Side-chain edits in a minibinder designed against UreD

The target was UreD, an accessory protein involved in urease maturation. The site consisted mainly of strands and loops, with a short helical segment, and presented both hydrophobic and charged side chains.

Target sequence: MNPSVDLIDFGDAHGVTDLATFVGRARVAVPDGAVRLQVPAPGLLVATVAILEGTGLMGEGTVLGLRVVSIREAAPGVDATVSFRSVSDRLARHREEETTFSVPATTVTPSWAGLTPPRQGWERVGLLDGAAVRRIAEQGIAEVAEQPHQGGGGAAVAALRRRVWGAMSDTVPPIAAGLAFGAHVLGFLRPGETAAVATCGRWTRLSTVRGHVLMR

Starting sequence of the 92-residue binder: QRLSQRAAQRYFGDYAFRDPREAFEDARRLFLAASPEDLSELLRFLIEALRVLKATGISPEDRRRLRSFFATLLYFDDFSREDAEELFDLIR

Structure prediction before any mutation:
Amino acid sequence: MNPSVDLIDFGDAHGVTDLATFVGRARVAVPDGAVRLQVPAPGLLVATVAILEGTGLMGEGTVLGLRVVSIREAAPGVDATVSFRSVSDRLARHREEETTFSVPATTVTPSWAGLTPPRQGWERVGLLDGAAVRRIAEQGIAEVAEQPHQGGGGAAVAALRRRVWGAMSDTVPPIAAGLAFGAHVLGFLRPGETAAVATCGRWTRLSTVRGHVLMR
Amino acid sequence: QRLSQRAAQRYFGDYAFRDPREAFEDARRLFLAASPEDLSELLRFLIEALRVLKATGISPEDRRRLRSFFATLLYFDDFSREDAEELFDLIR
């Protein structure tokens, strides 16, 4: 067994900070969440988080955030899902000028980690501006905050969130509100910026200059 | 190839009046707004523009931002692998 951990060399310190920002924003929304770190090609690190976890075998209602970060190199075969806590603990010891990040050795297997959005076959269906996306997210947040939770169990909360984040917006193109929520939480889109909407099978993607949000 | 060089010259001509950071931001917005059939031509245009820009120098910080931006943008779209690899080689 190799005692050393998988090492990711970003080639500069900004890459590590980029990862830290992405995980930090996701952790605000999902404190006990996890990030999947993959190196699908030389020089590229893909970081995926779940902002909303779906239900059932198909994971319907899952909202993923995905960002690709340029790296110099990584250990062979990096594909690990690690808790935000483990990443944050590692980053708390990270020195400002360091260009490397060691992947936490303890992994987790959340249900969404097996969901792989298709890489190709997407059809663009339209554009949304950042103000529209922000409005959709804020309306859903307010709706969740305003709904009474009679009998208050986890199932009732989950049903409310599915109803709110599954609701289609009144925009052209319409999107499920969960896509806007993911973009809002992750800070992917500002009011003056544009997002592209695309579909592939059961997946819908909201693409921004800072990353993608995907919902099935 | 001559068309690609003309496109790069026109692109830089438009952005030669502006701060390179503003030119980069405008190119990012154009890429997101482009129709699917225009994306391949725009990518090749950006490759040629970056070839010219590389000759004048790009800061290491700007290179990383360009790499991450294009890596994220091109992750899902149907682009030629050869063009994507050429782009990343230019902004290494």

All structures and binding effects described here were computed, and none was measured experimentally. The binder initially engaged UreD through helix 2, helix 4 and the loop after helix 4. Each mutant was made from, and compared with, the best binder so far, termed the template.

L32M+F76S was predicted to be deleterious. F76, on helix 4, had nestled among target L66, P118, R119, W122, R205, H212 and L214, whereas serine only grazed this pocket. On helix 2, M32 kept a backbone hydrogen bond to target R124 but lost contact with target T208 and V209. Emptying the pocket was a plausible cause, although the edits were not separated.

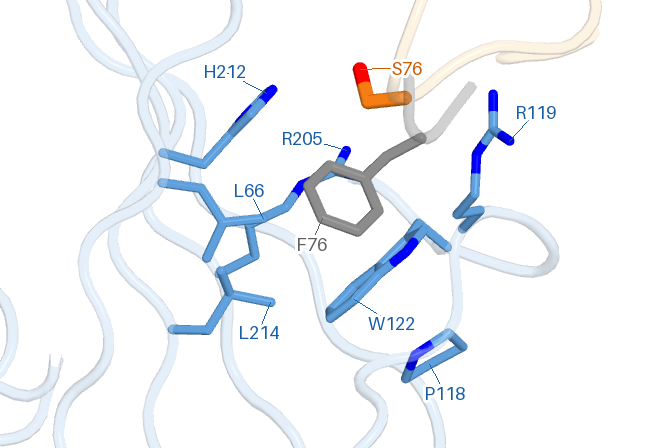
F76S, with the old side chain in gray, the new one in orange and target residues including L66, W122 and H212 in blue. Here and below, any dashes link polar atoms that lie close in one sampled model; the text counts only contacts that most of the models share.

F69I+A71V, both on helix 4, was predicted to be neutral. Isoleucine preserved packing against target V209, and V71 reached target L44 as well as V68. The added hydrophobic contact brought no evident benefit, and the template was unchanged.

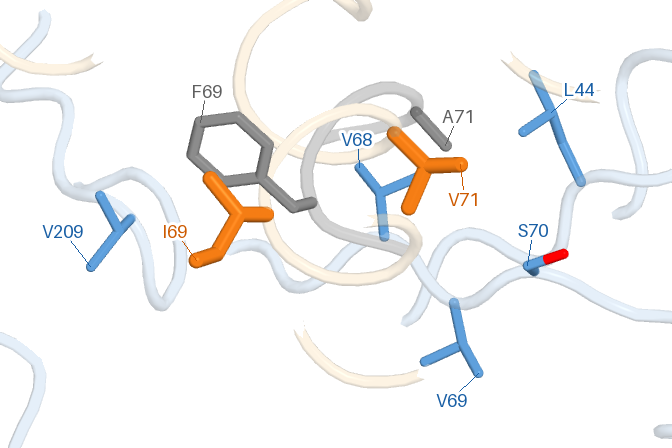
F69I+A71V beside target L44, V68 and V209.

The helix 4 edit T72S was predicted to be tolerated and was not retained. Serine hydrogen-bonded to target H212 but gave up threonine's bond to the target V68 backbone and its contact with G211. A new salt bridge between binder D78 and target R205 may have compensated.

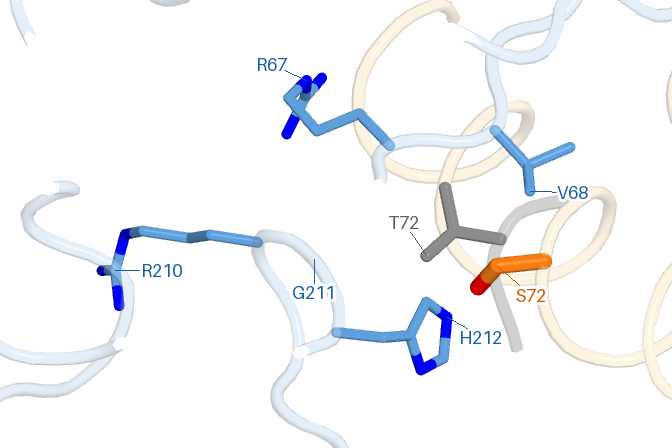
T72S with target V68, G211 and H212.

For R64S+F76E, the computed effect was unfavorable. R64, on helix 4, had formed salt bridges with target D12 and D18, which serine cannot make, and glutamate put a charge in place of the pocket-filling ring. Either could have mattered, but the mutant could not be placed reliably on UreD.

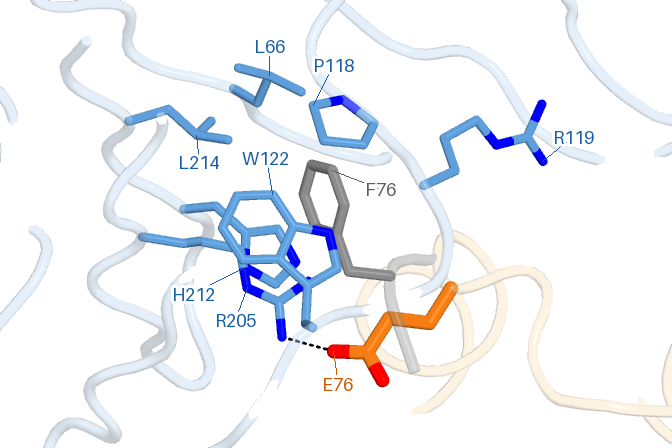
F76E among target L66, W122, R205 and H212.

R67I+D78M was predicted to be damaging. Binder R67, on helix 4, had hydrogen-bonded to target S70, and the loop residue D78 had rested against target Q120. Hydrophobic replacements may have suited these polar partners poorly, though the new binding geometry was uncertain.

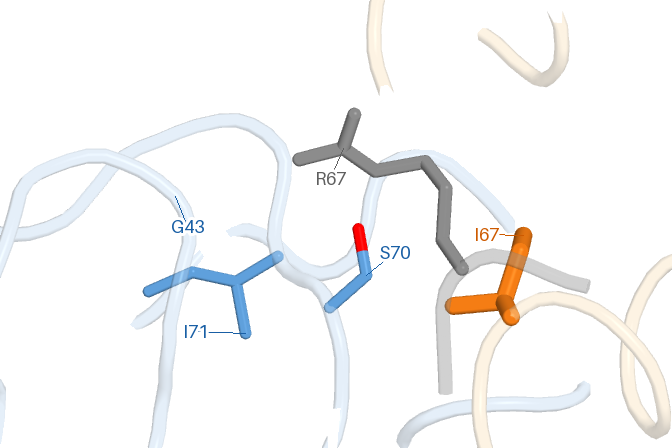
Binder R67I near target G43, S70 and I71.

A71M+D77Y was computed to be unfavorable. The small A71 had lain against target V68, while D77, in the loop, had paired with target R124 and R205. No dependable complex emerged, so crowding by methionine and loss of charge pairing remained conjectures.

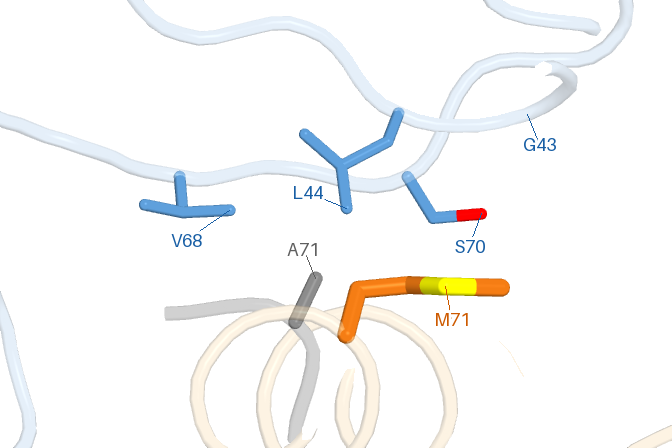
A71M near target L44, V68 and S70.

S68D was predicted to be advantageous and became the template. On helix 4, aspartate kept serine's hydrogen bond to the target S70 backbone, packed against target V69 and added a salt bridge to target R67. That pairing probably outweighed repulsion from the nearby target D18.

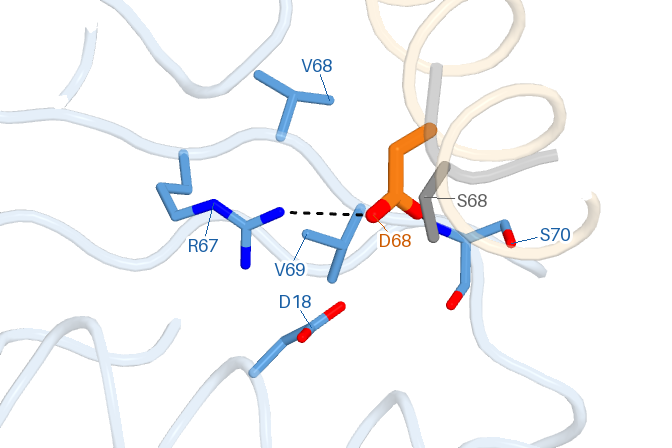
S68D with target D18, R67, V69 and S70.

The combination R28I+D68V was predicted to be deleterious. I28, on helix 2, touched target V209 as arginine had. V68 still contacted target R67 but lost the salt bridge and the hydrogen bond to target S70. This suggested a need for polar chemistry at position 68, without excluding a cost from R28I.

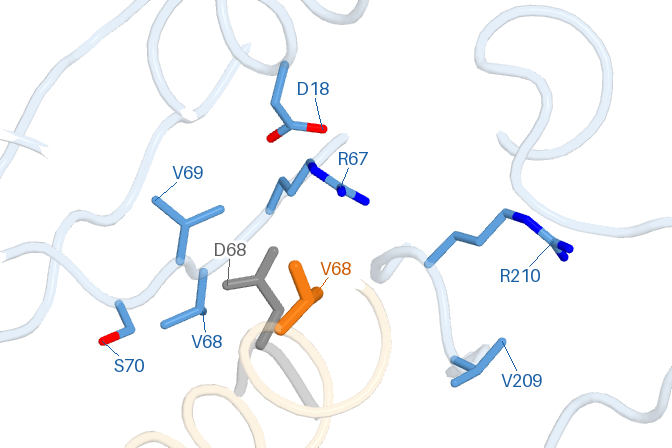
D68V with target D18, R67 and S70.

R29H+R65Q had a neutral predicted effect and was set aside. On helix 2, H29 met target V209, whereas arginine had only brushed target L127, G192 and T194. On helix 4, Q65 removed a positive charge near target R210 but made no persistent contact.

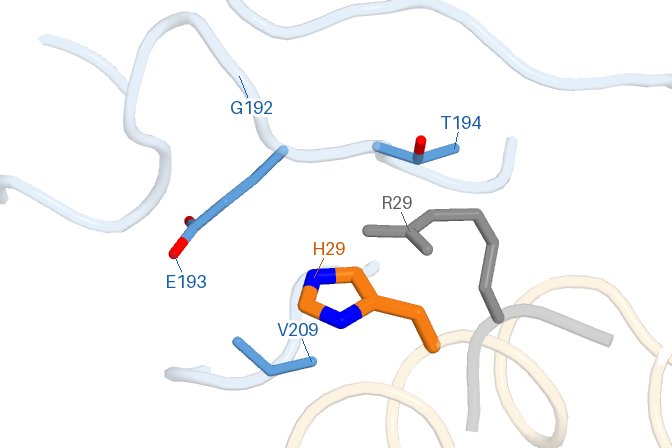
R29H near target G192, T194 and V209.

Y75D+D77T was predicted to be severely damaging. Y75, on helix 4, had packed against target P40, L44, V46, V68 and R119, with a backbone hydrogen bond to R119, while D77 only skimmed target Q120 in this template. The mutant's placement was unreliable, but exchanging an aromatic ring for a charge on a largely hydrophobic patch was the likelier cause.

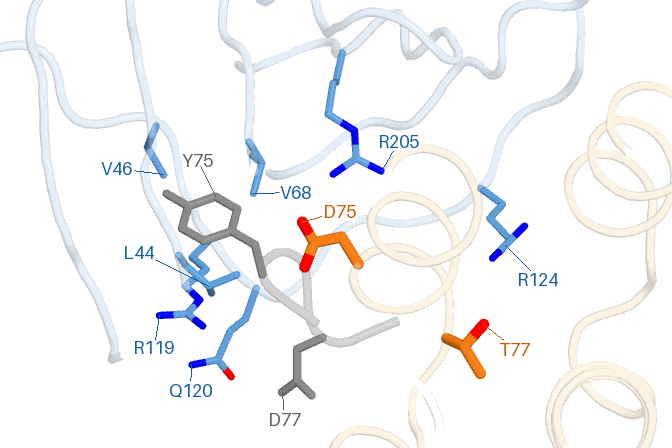
Y75D+D77T laid onto the template's pose, with target V46, V68, R119 and Q120.

L32E+T72S was computed to be favorable, and both edits were carried forward. E32 replaced leucine's backbone hydrogen bond to target R124 with a salt bridge and also touched target A196. S72 retained threonine's hydrogen bond and packing with target H212. Because T72S alone had been neutral, L32E probably supplied the gain, although that comparison involved an earlier template.

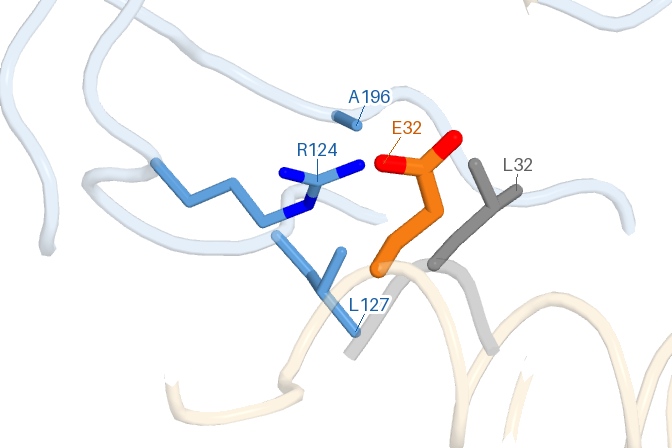
L32E with target R124, L127 and A196.

R28T+Y75E was predicted to be strongly deleterious. R28 had bonded to the target T194 backbone and touched V209, while Y75 had covered target P40, V46, V68 and R119. No trustworthy complex was obtained. The result again suggested that an acid could not replace Y75, though R28T may have contributed.

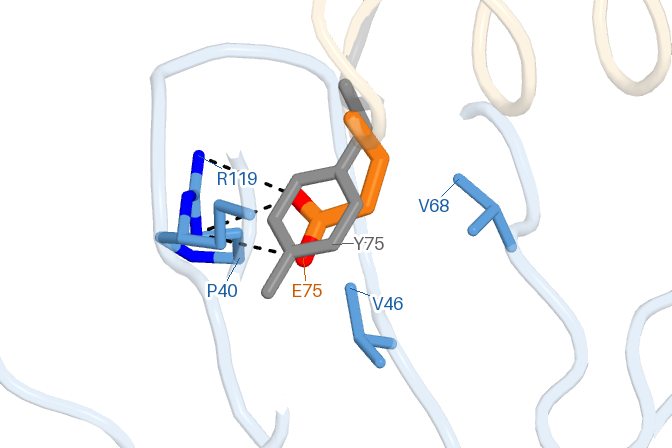
Y75E among target P40, V46, V68 and R119.

L74Y+F88Q was predicted to be beneficial and entered the template. Y74, on helix 4, lay against target L44 just as leucine had. On helix 5, F88 had only grazed target P42, and glutamine had no lasting partner. These contacts did not explain the improvement.

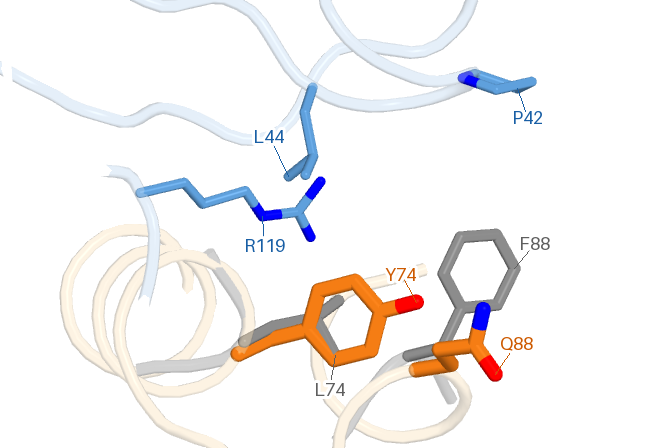
L74Y+F88Q with target P42, L44 and R119.

The computed effect of F31W+D77N was unfavorable. W31, on helix 2, preserved packing against target R124 and added a backbone hydrogen bond to it. N77 kept a backbone hydrogen bond to target Q120 but lost the salt bridge to R124, making the missing charge a reasonable suspect.

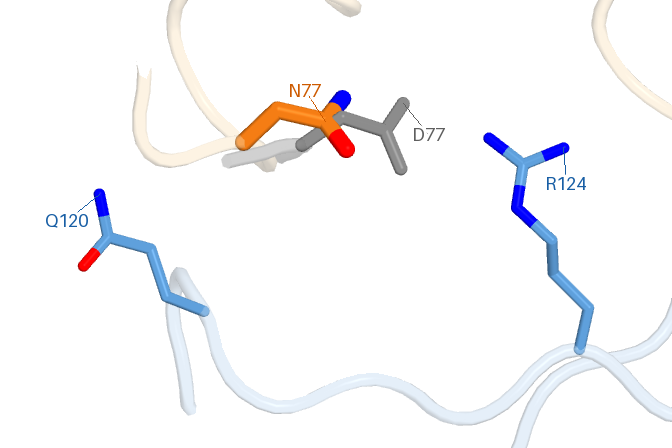
D77N beside target Q120 and R124.

F69Y+D78E was predicted to be damaging. Y69 stayed against target V209. E78 traded contact with target Q120 for a salt bridge to target R124, while binder E32 lost its own bridge to that arginine. The glutamates may have competed for the same partner.

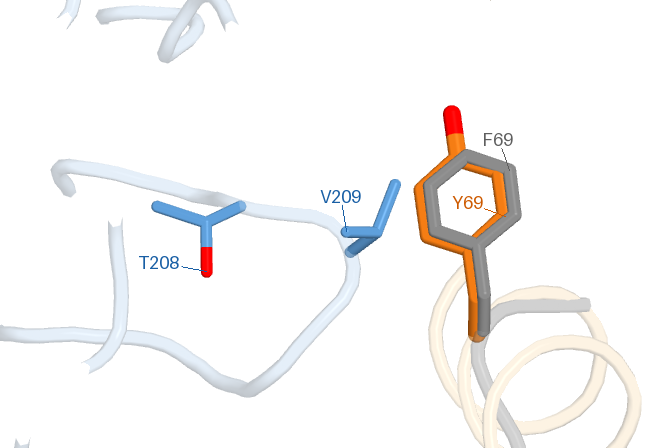
F69Y beside target T208 and V209.

E25D+F69Y was predicted to be advantageous and was adopted. On helix 2, the shorter D25 lost glutamate's hydrogen bond to the target T194 backbone, and Y69 again kept target V209. Elsewhere, binder R28 gained a hydrogen bond to the target S207 backbone, and binder F31 and L39 made new contacts with target R124, so a small rearrangement may have helped. Since F69Y occurred in mutants with opposite outcomes, its own contribution was unresolved.

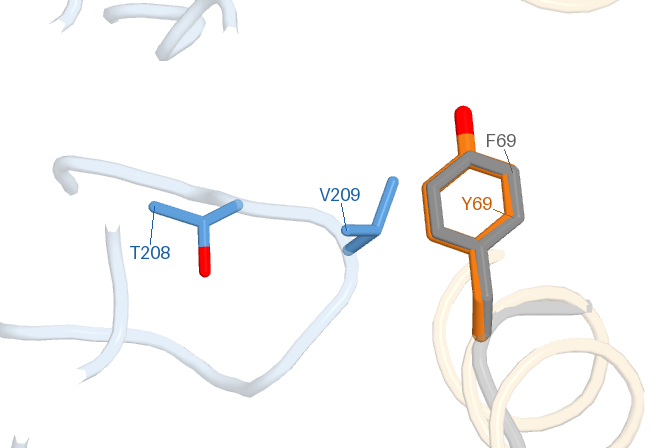
F69Y, from E25D+F69Y, with target T208 and V209.

E61K was predicted to be neutral and was not kept. On helix 4, lysine exchanged glutamate's packing against target H14 for a salt bridge to target D18, apparently an even trade.

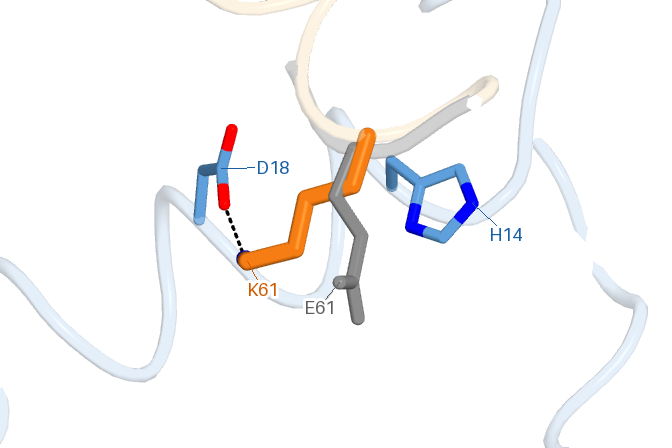
E61K with target H14 and D18.

The best design overall was E25D+L32E+S68D+F69Y+T72S+L74Y+F88Q. It was computed to be far more favorable than the start, and its interface was modelled with confidence.

Final sequence: QRLSQRAAQRYFGDYAFRDPREAFDDARRLFEAASPEDLSELLRFLIEALRVLKATGISPEDRRRLRDYFASLYYFDDFSREDAEELQDLIR

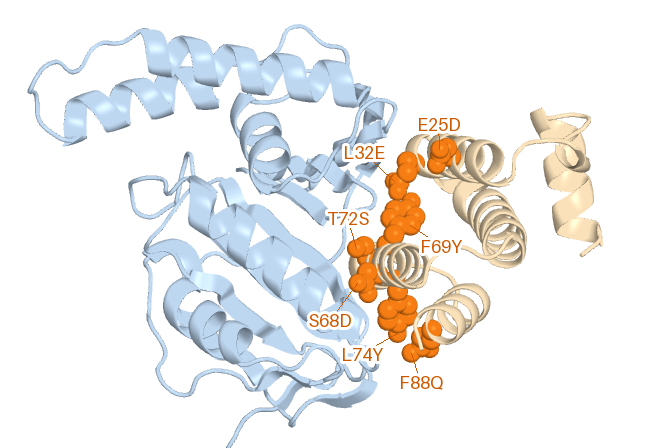
The whole final complex, with the target in pale blue, the binder in pale orange and side chains differing from the start as orange spheres.

Taken together, the predictions favored an aromatic center on helix 4, with binder Y75 over target P40, V46 and V68, and binder F76 in the pocket lined by target L66, W122 and H212. Around it they favored acids facing target arginines: binder D68 for target R67, the only gain traced to a single edit, and binder E32 and D77 for target R124. Binder R64 and R67 supplied positive charge opposite target D12. Position 72 accepted either small hydroxyl side chain beside target H212, and phenylalanine, isoleucine and tyrosine at position 69 all maintained packing against target V209.

The predictions disfavored acids at binder position 75, serine or glutamate at 76, loss of negative charge at 68 or 77, and a longer acid at 78 that might compete for target R124. Mutants lacking binder R64 or R67 also fared worse. These cautions all came from paired edits, but they pointed to keeping the aromatic center intact and preserving the charge pairs around it.